# Minibinder design against Immunity protein 8 of a polymorphic toxin system

The binder covered a patch of β-strands and flanking loops on Immunity protein 8, from a polymorphic toxin system of Pseudomonadota. This surface mixed hydrophobic side chains with polar and charged ones, including several acidic residues in the loops.

Target sequence: MHLEIKSIFSIELDKEEEPESPKCCCVSIRAQIGIRGKEASEQFNFYAITPEFLLEYPEVRWGRGYLLLPEFSWNEVERMLEKLISGISASSWEDAALRLNSYLEWEFDNYQSVDR

Starting binder, 68 residues: SIEKYLKKIIEYFYEEYGISKEKVKIAANYSYEKFKNLNLPDREIARMIFYYVDRYFADEIYEHRYKR

The two are predicted to dock like this:
Amino acid sequence: MHLEIKSIFSIELDKEEEPESPKCCCVSIRAQIGIRGKEASEQFNFYAITPEFLLEYPEVRWGRGYLLLPEFSWNEVERMLEKLISGISASSWEDAALRLNSYLEWEFDNYQSVDR
Amino acid sequence: SIEKYLKKIIEYFYEEYGISKEKVKIAANYSYEKFKNLNLPDREIARMIFYYVDRYFADEIYEHRYKR
Repeated sequence: MHLEIKSIFSIELDKEEEPESPKCCCVSIRAQIGIRGKEASEQFNFYAITPEFLLEYPEVRWGRGYLLLPEFSWNEVERMLEKLISGISASSWEDAALRLNSYLEWEFDNYQSVDR
Repeated sequence: SIEKYLKKIIEYFYEEYGISKEKVKIAANYSYEKFKNLNLPDREIARMIFYYVDRYFADEIYEHRYKR
């Protein structure tokens, strides 16, 4: 099974835009990930965060859902996502999504019929 | 400005899920009215609106992906 990034979006940054302080930022990102050759994709959310940001705005929290990088760039974010998905060996989409959910936040992690 | 982010949200849900721009605009404005009095930067309010709209249209998003 070969995974593919279908799109990447941030509400906080326009396409190709960099944050005001690339070395000190925390940017929310949504990736649509699916199987190569299929149109379907599912959403995985995460934050791209820099160590300087954590020093400026200290917070105690678990680290899941964060991509830690010294300086923000779309190229580095995309490179790390590609590296993550290329390292996933799974026999089904659900298994792949659970593996991705270890690093990112899968949109259906808590989706239940009662929400419908 | 909040208007910039609202336009971006409307465009996103239209382009990604085919949800009409009018429907997205109504939901986004409704949630903005709920959040606008928080003492937060526009960027943070926009993030909140984005995820509110996402949950509001959860069924449409699910159907767009799986039933087409």

All structures and effects on binding described here were computed by prediction, not measured in a laboratory.

In the starting design, helix 1 of the binder laid Lys8, Ile9 and Tyr12 against the hydrophobic patch formed by target Phe9 and Ile11. Helix 3 ran from target Glu12, past Arg30, to the loop carrying Glu107, Phe108 and Tyr111. Each trial was made from, and compared with, the working design, meaning the best design up to that point.

Trial 1. Y17V/R47Y/R65W scored far below the starting design. Binder Tyr17 had hydrogen-bonded to target Gln43, while binder Arg47 and Arg65 had formed salt bridges with target Glu12 and Glu107, respectively. The variant could not be placed reliably on the target. Losing two positive charges opposite acidic residues was a plausible cause, though no single substitution could be blamed.

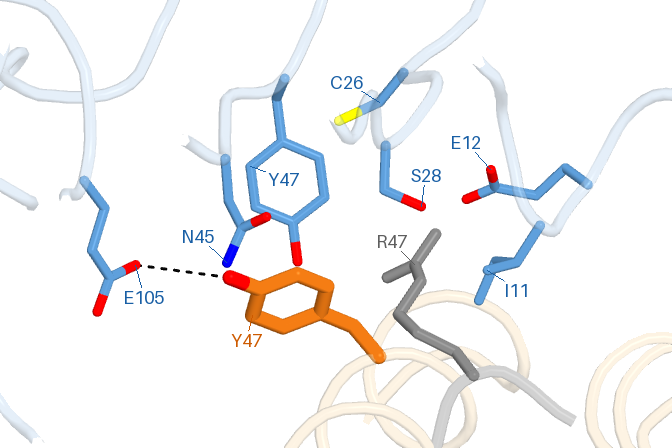
R47Y near target Glu12, Ser28 and Tyr47, with the old side chain in gray, the new one in orange and target residues in blue. Throughout, dashed lines are the polar contacts of just the one model drawn; the text follows the consensus of the predictions, so the two can differ.

Trial 2. Y12Q/R47F/D54Q was expected to be a much weaker binder than the working design. It removed the ring of binder Tyr12 from target Phe9, along with the charges that had paired binder Arg47 with target Glu12 and binder Asp54 with target Arg30. No dependable complex emerged, and the three losses could not be weighed separately.

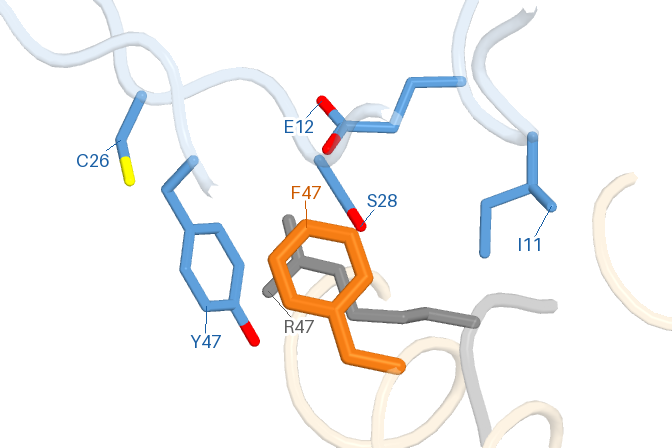
R47F beside target Glu12, Cys26, Ser28 and Tyr47.

Trial 3. K4N/F50W/D59W fell far below the working design. Binder Lys4 had made no lasting contact, but Phe50 had rested on target Phe9, Ile11 and Arg30, and binder Asp59 had hydrogen-bonded to target Tyr111. Either tryptophan may have been too bulky for its site, although the variant's placement was too uncertain to show this.

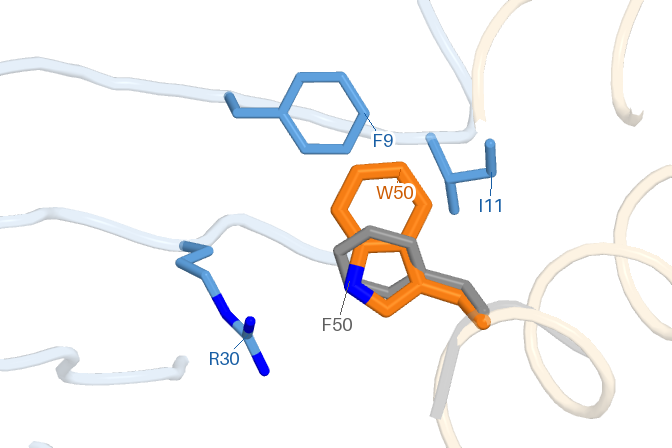
F50W laid onto the earlier design's pose, with target Phe9, Ile11 and Arg30.

Trial 4. K4Y scored about level with the working design and was not kept. The new tyrosine in helix 1 lay against target Asp14 and hydrogen-bonded to it, where the lysine had lacked a regular partner. Binder Tyr17 also gained packing against target Gln43. Extra contacts alone did not make a better design.

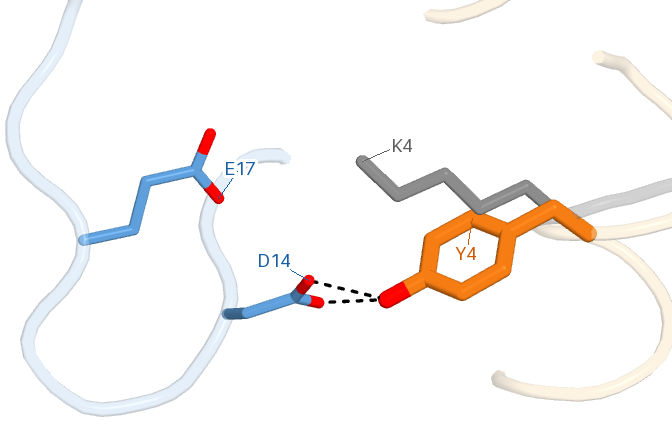
K4Y with target Asp14 and Glu17.

Trial 5. With Y12I, the design was expected to be a weaker binder. Binder Tyr12 had leaned on target Phe9, and with isoleucine the binder had no well-defined position. Isoleucine is hydrophobic but shorter and branched near the backbone, so the site may have needed the reach or flat face of the ring.

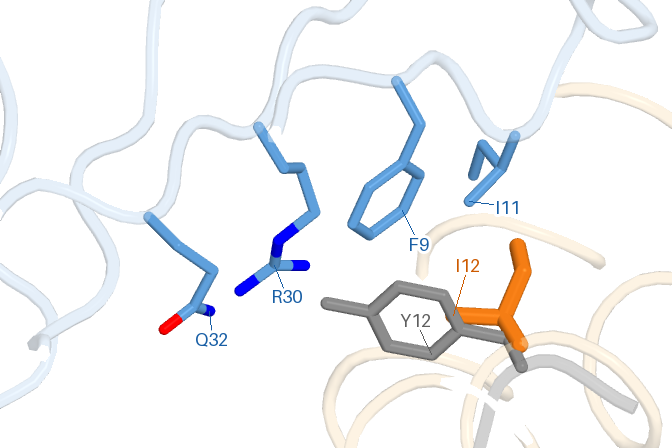
Y12I facing target Phe9, Ile11, Arg30 and Gln32.

Trial 6. Y12K scored below the working design. Again the aromatic partner of target Phe9 was gone and the complex was uncertain. Lysine has length but no ring, and its charge may have been unwelcome near target Arg30. Together with the isoleucine result, this suggested a preference for an aromatic side chain at binder position 12.

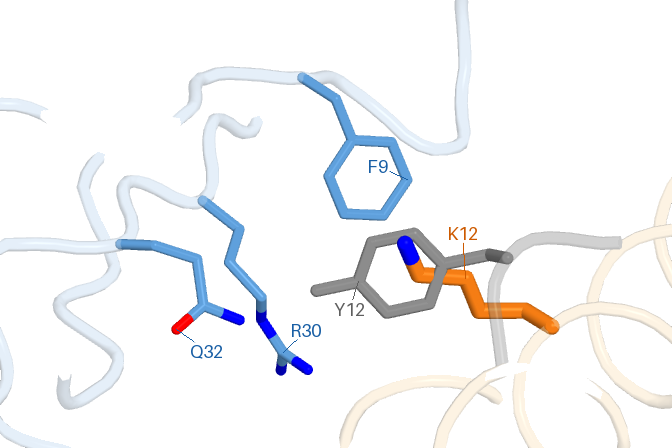
Y12K facing target Phe9, Arg30 and Gln32.

Trial 7. K4Y/Y17K/F50L was expected to bind about as well as the working design, which stayed unchanged. Binder Tyr4 hydrogen-bonded to target Asp14. Binder Lys17 preserved the hydrogen bond to target Gln43 and added a salt bridge with Glu107. Binder Leu50 touched target Ile11 and Arg30 but, unlike phenylalanine, not Phe9. The even result could have reflected either small effects or opposing ones.

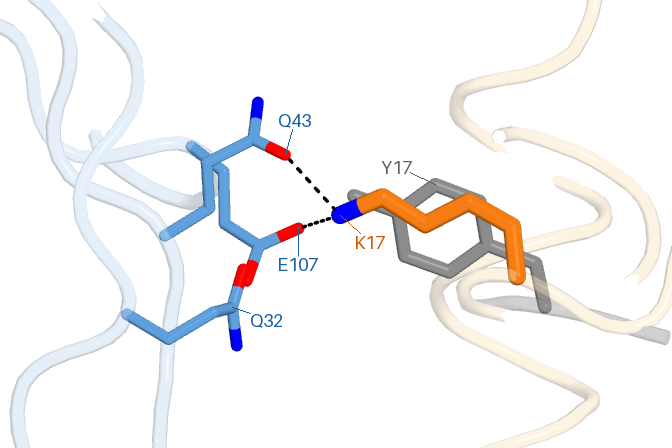
Y17K with target Gln32, Gln43 and Glu107, the old binder laid onto the new pose.

Trial 8. F50D gave a design that scored below the working one. The helix 3 ring that had covered target Phe9, Ile11 and Arg30 became a short, charged side chain, and no trustworthy pose was found. Burying a carboxylate against hydrophobic residues is costly, which probably outweighed any attraction to the arginine.

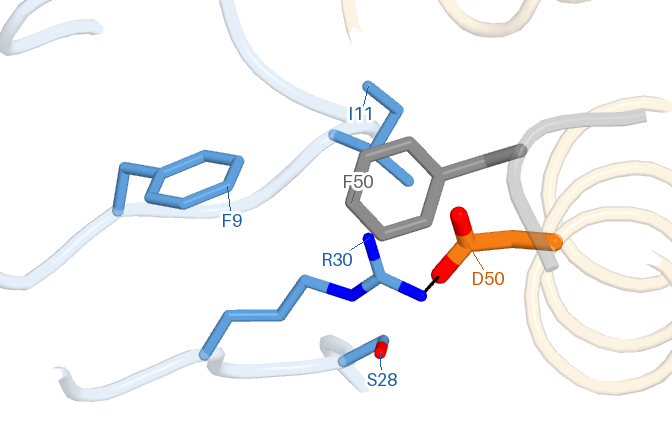
F50D among target Phe9, Ile11, Ser28 and Arg30.

Trial 9. R47Q was expected to be a far weaker binder. Binder Arg47 had stretched across target Ser28 and Tyr47 and formed a salt bridge with Glu12, whereas the glutamine variant could not be placed with confidence. As the tyrosine and phenylalanine variants had also hinted, this position appeared to need a long, positively charged side chain.

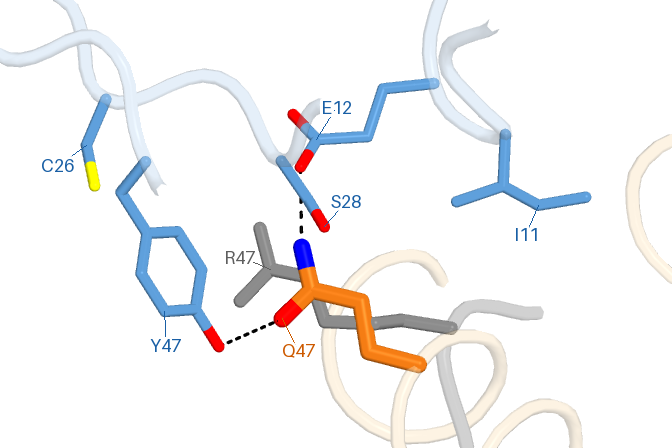
R47Q beside target Glu12, Cys26, Ser28 and Tyr47.

Trial 10. F50L scored far above the working design and was carried forward. Leucine retained only target Ile11 of the phenylalanine's three partners, and the binder shifted. Binder Tyr5 now met target Glu12, and binder Tyr12 reached target Ile11 and Arg30. Binder Lys8 lost its packing against target Phe9 and its hydrogen bonds to the backbone of Ser10 and Ile11. A smaller side chain that remained hydrophobic may have let the helices settle better. In trial 7, the accompanying substitutions had apparently masked this benefit.

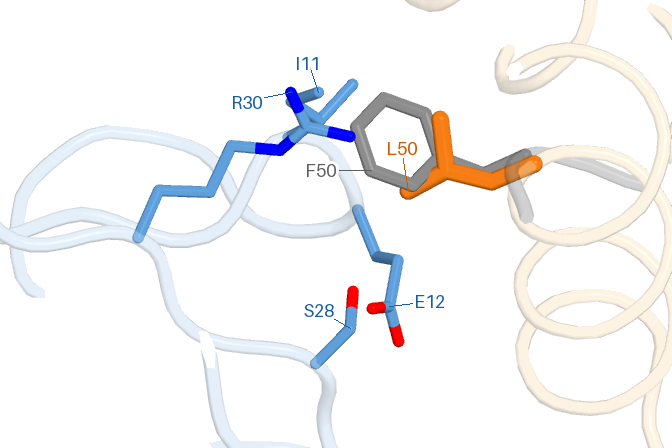
F50L with target Ile11, Glu12, Ser28 and Arg30, the old binder laid onto the new pose.

Trial 11. R65N scored far below the new working design. Binder Arg65, near the end of helix 3, had lain against target Glu107 and Phe108 and formed a salt bridge with the glutamate. Asparagine still touched Phe108 but offered Glu107 only a neutral hydrogen bond. The loss of positive charge or reach was the likely explanation.

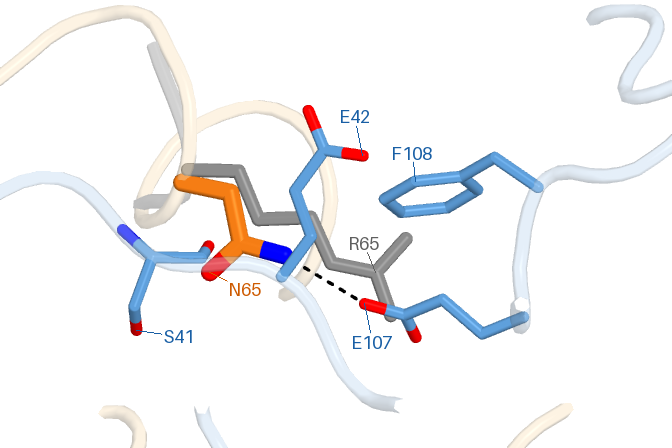
R65N with target Ser41, Glu42, Glu107 and Phe108, the old binder laid onto the new pose.

Trial 12. Y5R/N39V/Y66M was expected to make a much weaker binder. Binder Tyr5 had rested on target Glu12, and Asn39, in a binder loop, had made a backbone hydrogen bond to target Tyr57. Binder Tyr66 had no consistent partner in the working design. The variant's position was unresolved, so the contacts did not reveal which substitution mattered.

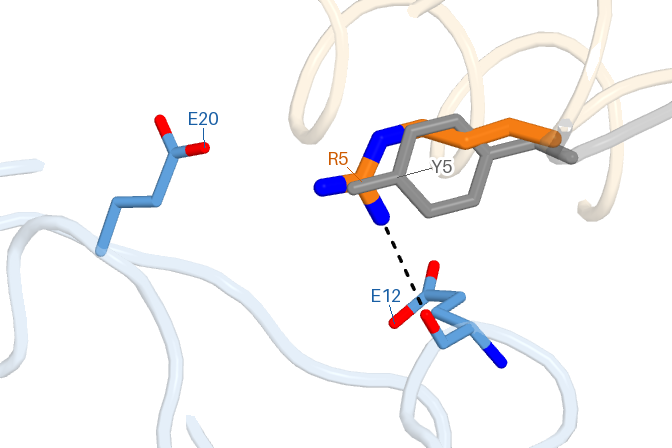
Y5R near target Glu12 and Glu20.

Trial 13. R43M put the design far below the working one. Binder Arg43 had touched target Glu12 and Leu13, with a salt bridge to Glu12 and a hydrogen bond to the backbone of Cys26. Methionine kept only the packing against Glu12. The binder shifted, moving its Tyr5 to target Ile11 and restoring the hydrogen bonds from its Lys8 to target Ser10 and Ile11. Removing a positive charge beside the glutamate may have accounted for the drop.

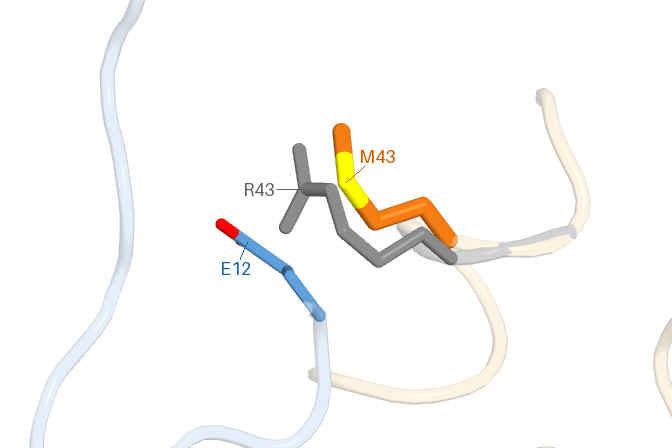
R43M with target Glu12, the old binder laid onto the new pose.

Trial 14. The I9F variant was expected to be a far weaker binder. Binder Ile9 had only grazed target Ile11, and phenylalanine made fuller contact with it. In helix 3, however, Arg43 lost its packing against target Glu12, and binder Glu44 and Arg47 lost hydrogen bonds to the backbone of target Cys26. Extra bulk on one helix seemed to unseat the other.

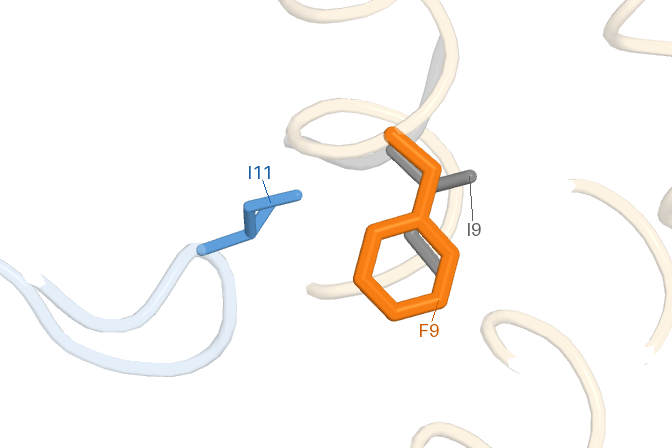
I9F against target Ile11.

Trial 15. Y17Q/A58I/R68Q scored above the working design, and all three substitutions joined F50L. Binder Gln17 hydrogen-bonded to target Gln43, which the tyrosine had by then only brushed. Binder Ile58 reached the rings of target Phe108 and Tyr111, where alanine had made no stable contact, while position 68 remained without a partner. The pose shifted, bringing binder Tyr5 onto target Ile11 and binder Lys8 back onto target Phe9. Both the added hydrophobic packing and the hydrogen bond could have helped, but neither substitution was tested alone.

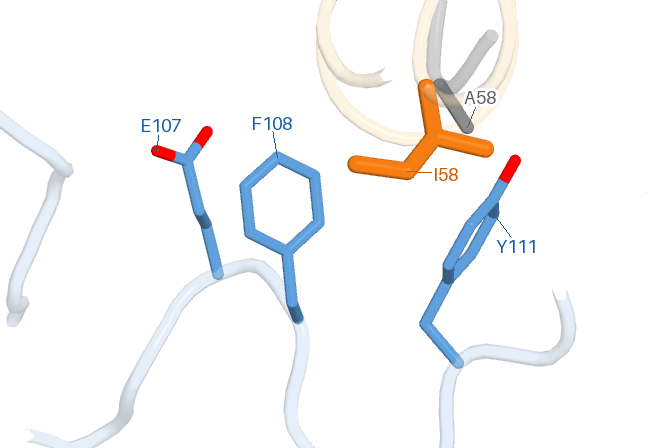
A58I with target Glu107, Phe108 and Tyr111, the old binder laid onto the new pose.

Trial 16. Y5F/I9W/R43Y was expected to be a weaker binder than the working design. Binder position 5 moved from target Ile11 to Glu12, while binder Trp9 stayed on Ile11. Binder Tyr43 gave up the arginine's contact with target Glu12, lying instead against Phe53 and Tyr57 and hydrogen-bonding to Arg61. In the shifted pose, binder Lys8 lost target Phe9 and two backbone hydrogen bonds. The new contacts apparently did not make up for what was lost, though the substitutions could not be judged individually.

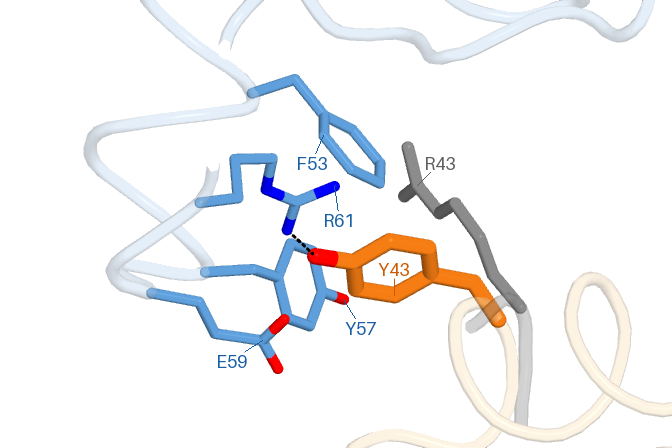
R43Y with target Phe53, Tyr57, Glu59 and Arg61, the old binder laid onto the new pose.

Trial 17. R65K scored far above the working design and was kept. Like arginine, lysine formed a salt bridge with target Glu107, hydrogen-bonded to the backbone of Ser41 and touched Phe108. It gave up packing against target Glu42 and added a hydrogen bond to Gln32. Binder Glu16 and Gln17 also gained contacts with target Gln32, as did binder Tyr12 with target Gln43. The smaller charged tip may have preserved the attraction while letting helix 1 fit more closely.

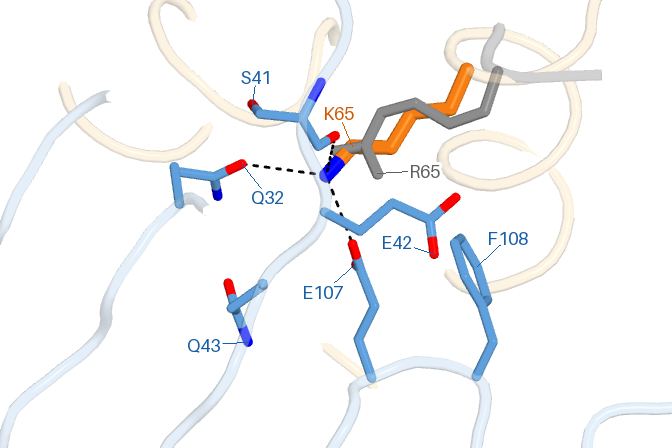
R65K among target Gln32, Ser41, Glu42, Gln43, Glu107 and Phe108.

The best design overall came from trial 17. It carried Y17Q/F50L/A58I/R65K/R68Q, scored far above the starting design and had a confidently predicted interface.

Final binder: SIEKYLKKIIEYFYEEQGISKEKVKIAANYSYEKFKNLNLPDREIARMILYYVDRYFIDEIYEHKYKQ

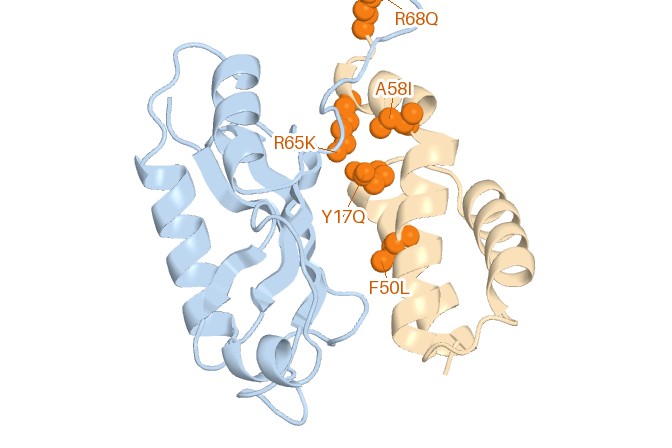
The whole final complex, with the target in pale blue, the binder in pale orange and side chains that differ from the start as orange spheres.

Against this target, the predictions favored positive charges along helix 3 opposite the acidic loops. Binder Arg43 and Arg47 faced target Glu12, and position 65 paired with target Glu107, where lysine did much better than arginine. Between them, binder position 50 was best served by leucine, a medium-sized hydrophobic residue lying over target Phe9, Ile11 and Arg30. The salt bridge from binder Asp54 to target Arg30 and the packing of binder Ile58, Ile61, Tyr62 and Tyr66 around target Phe108 also featured in the final model, though none was tested singly.

On helix 1, the predictions favored an aromatic Tyr12 over target Phe9 and a compact Ile9 beside target Ile11. In the final model, binder Lys8 held the backbone of the neighboring target loop, and binder Gln17 hydrogen-bonded to target Gln32, Gln43 and Glu107. The predictions disfavored neutral replacements at binder positions 43, 47 and 65, large rings at position 9, loss of the ring at position 12, and aspartate or possibly tryptophan at position 50.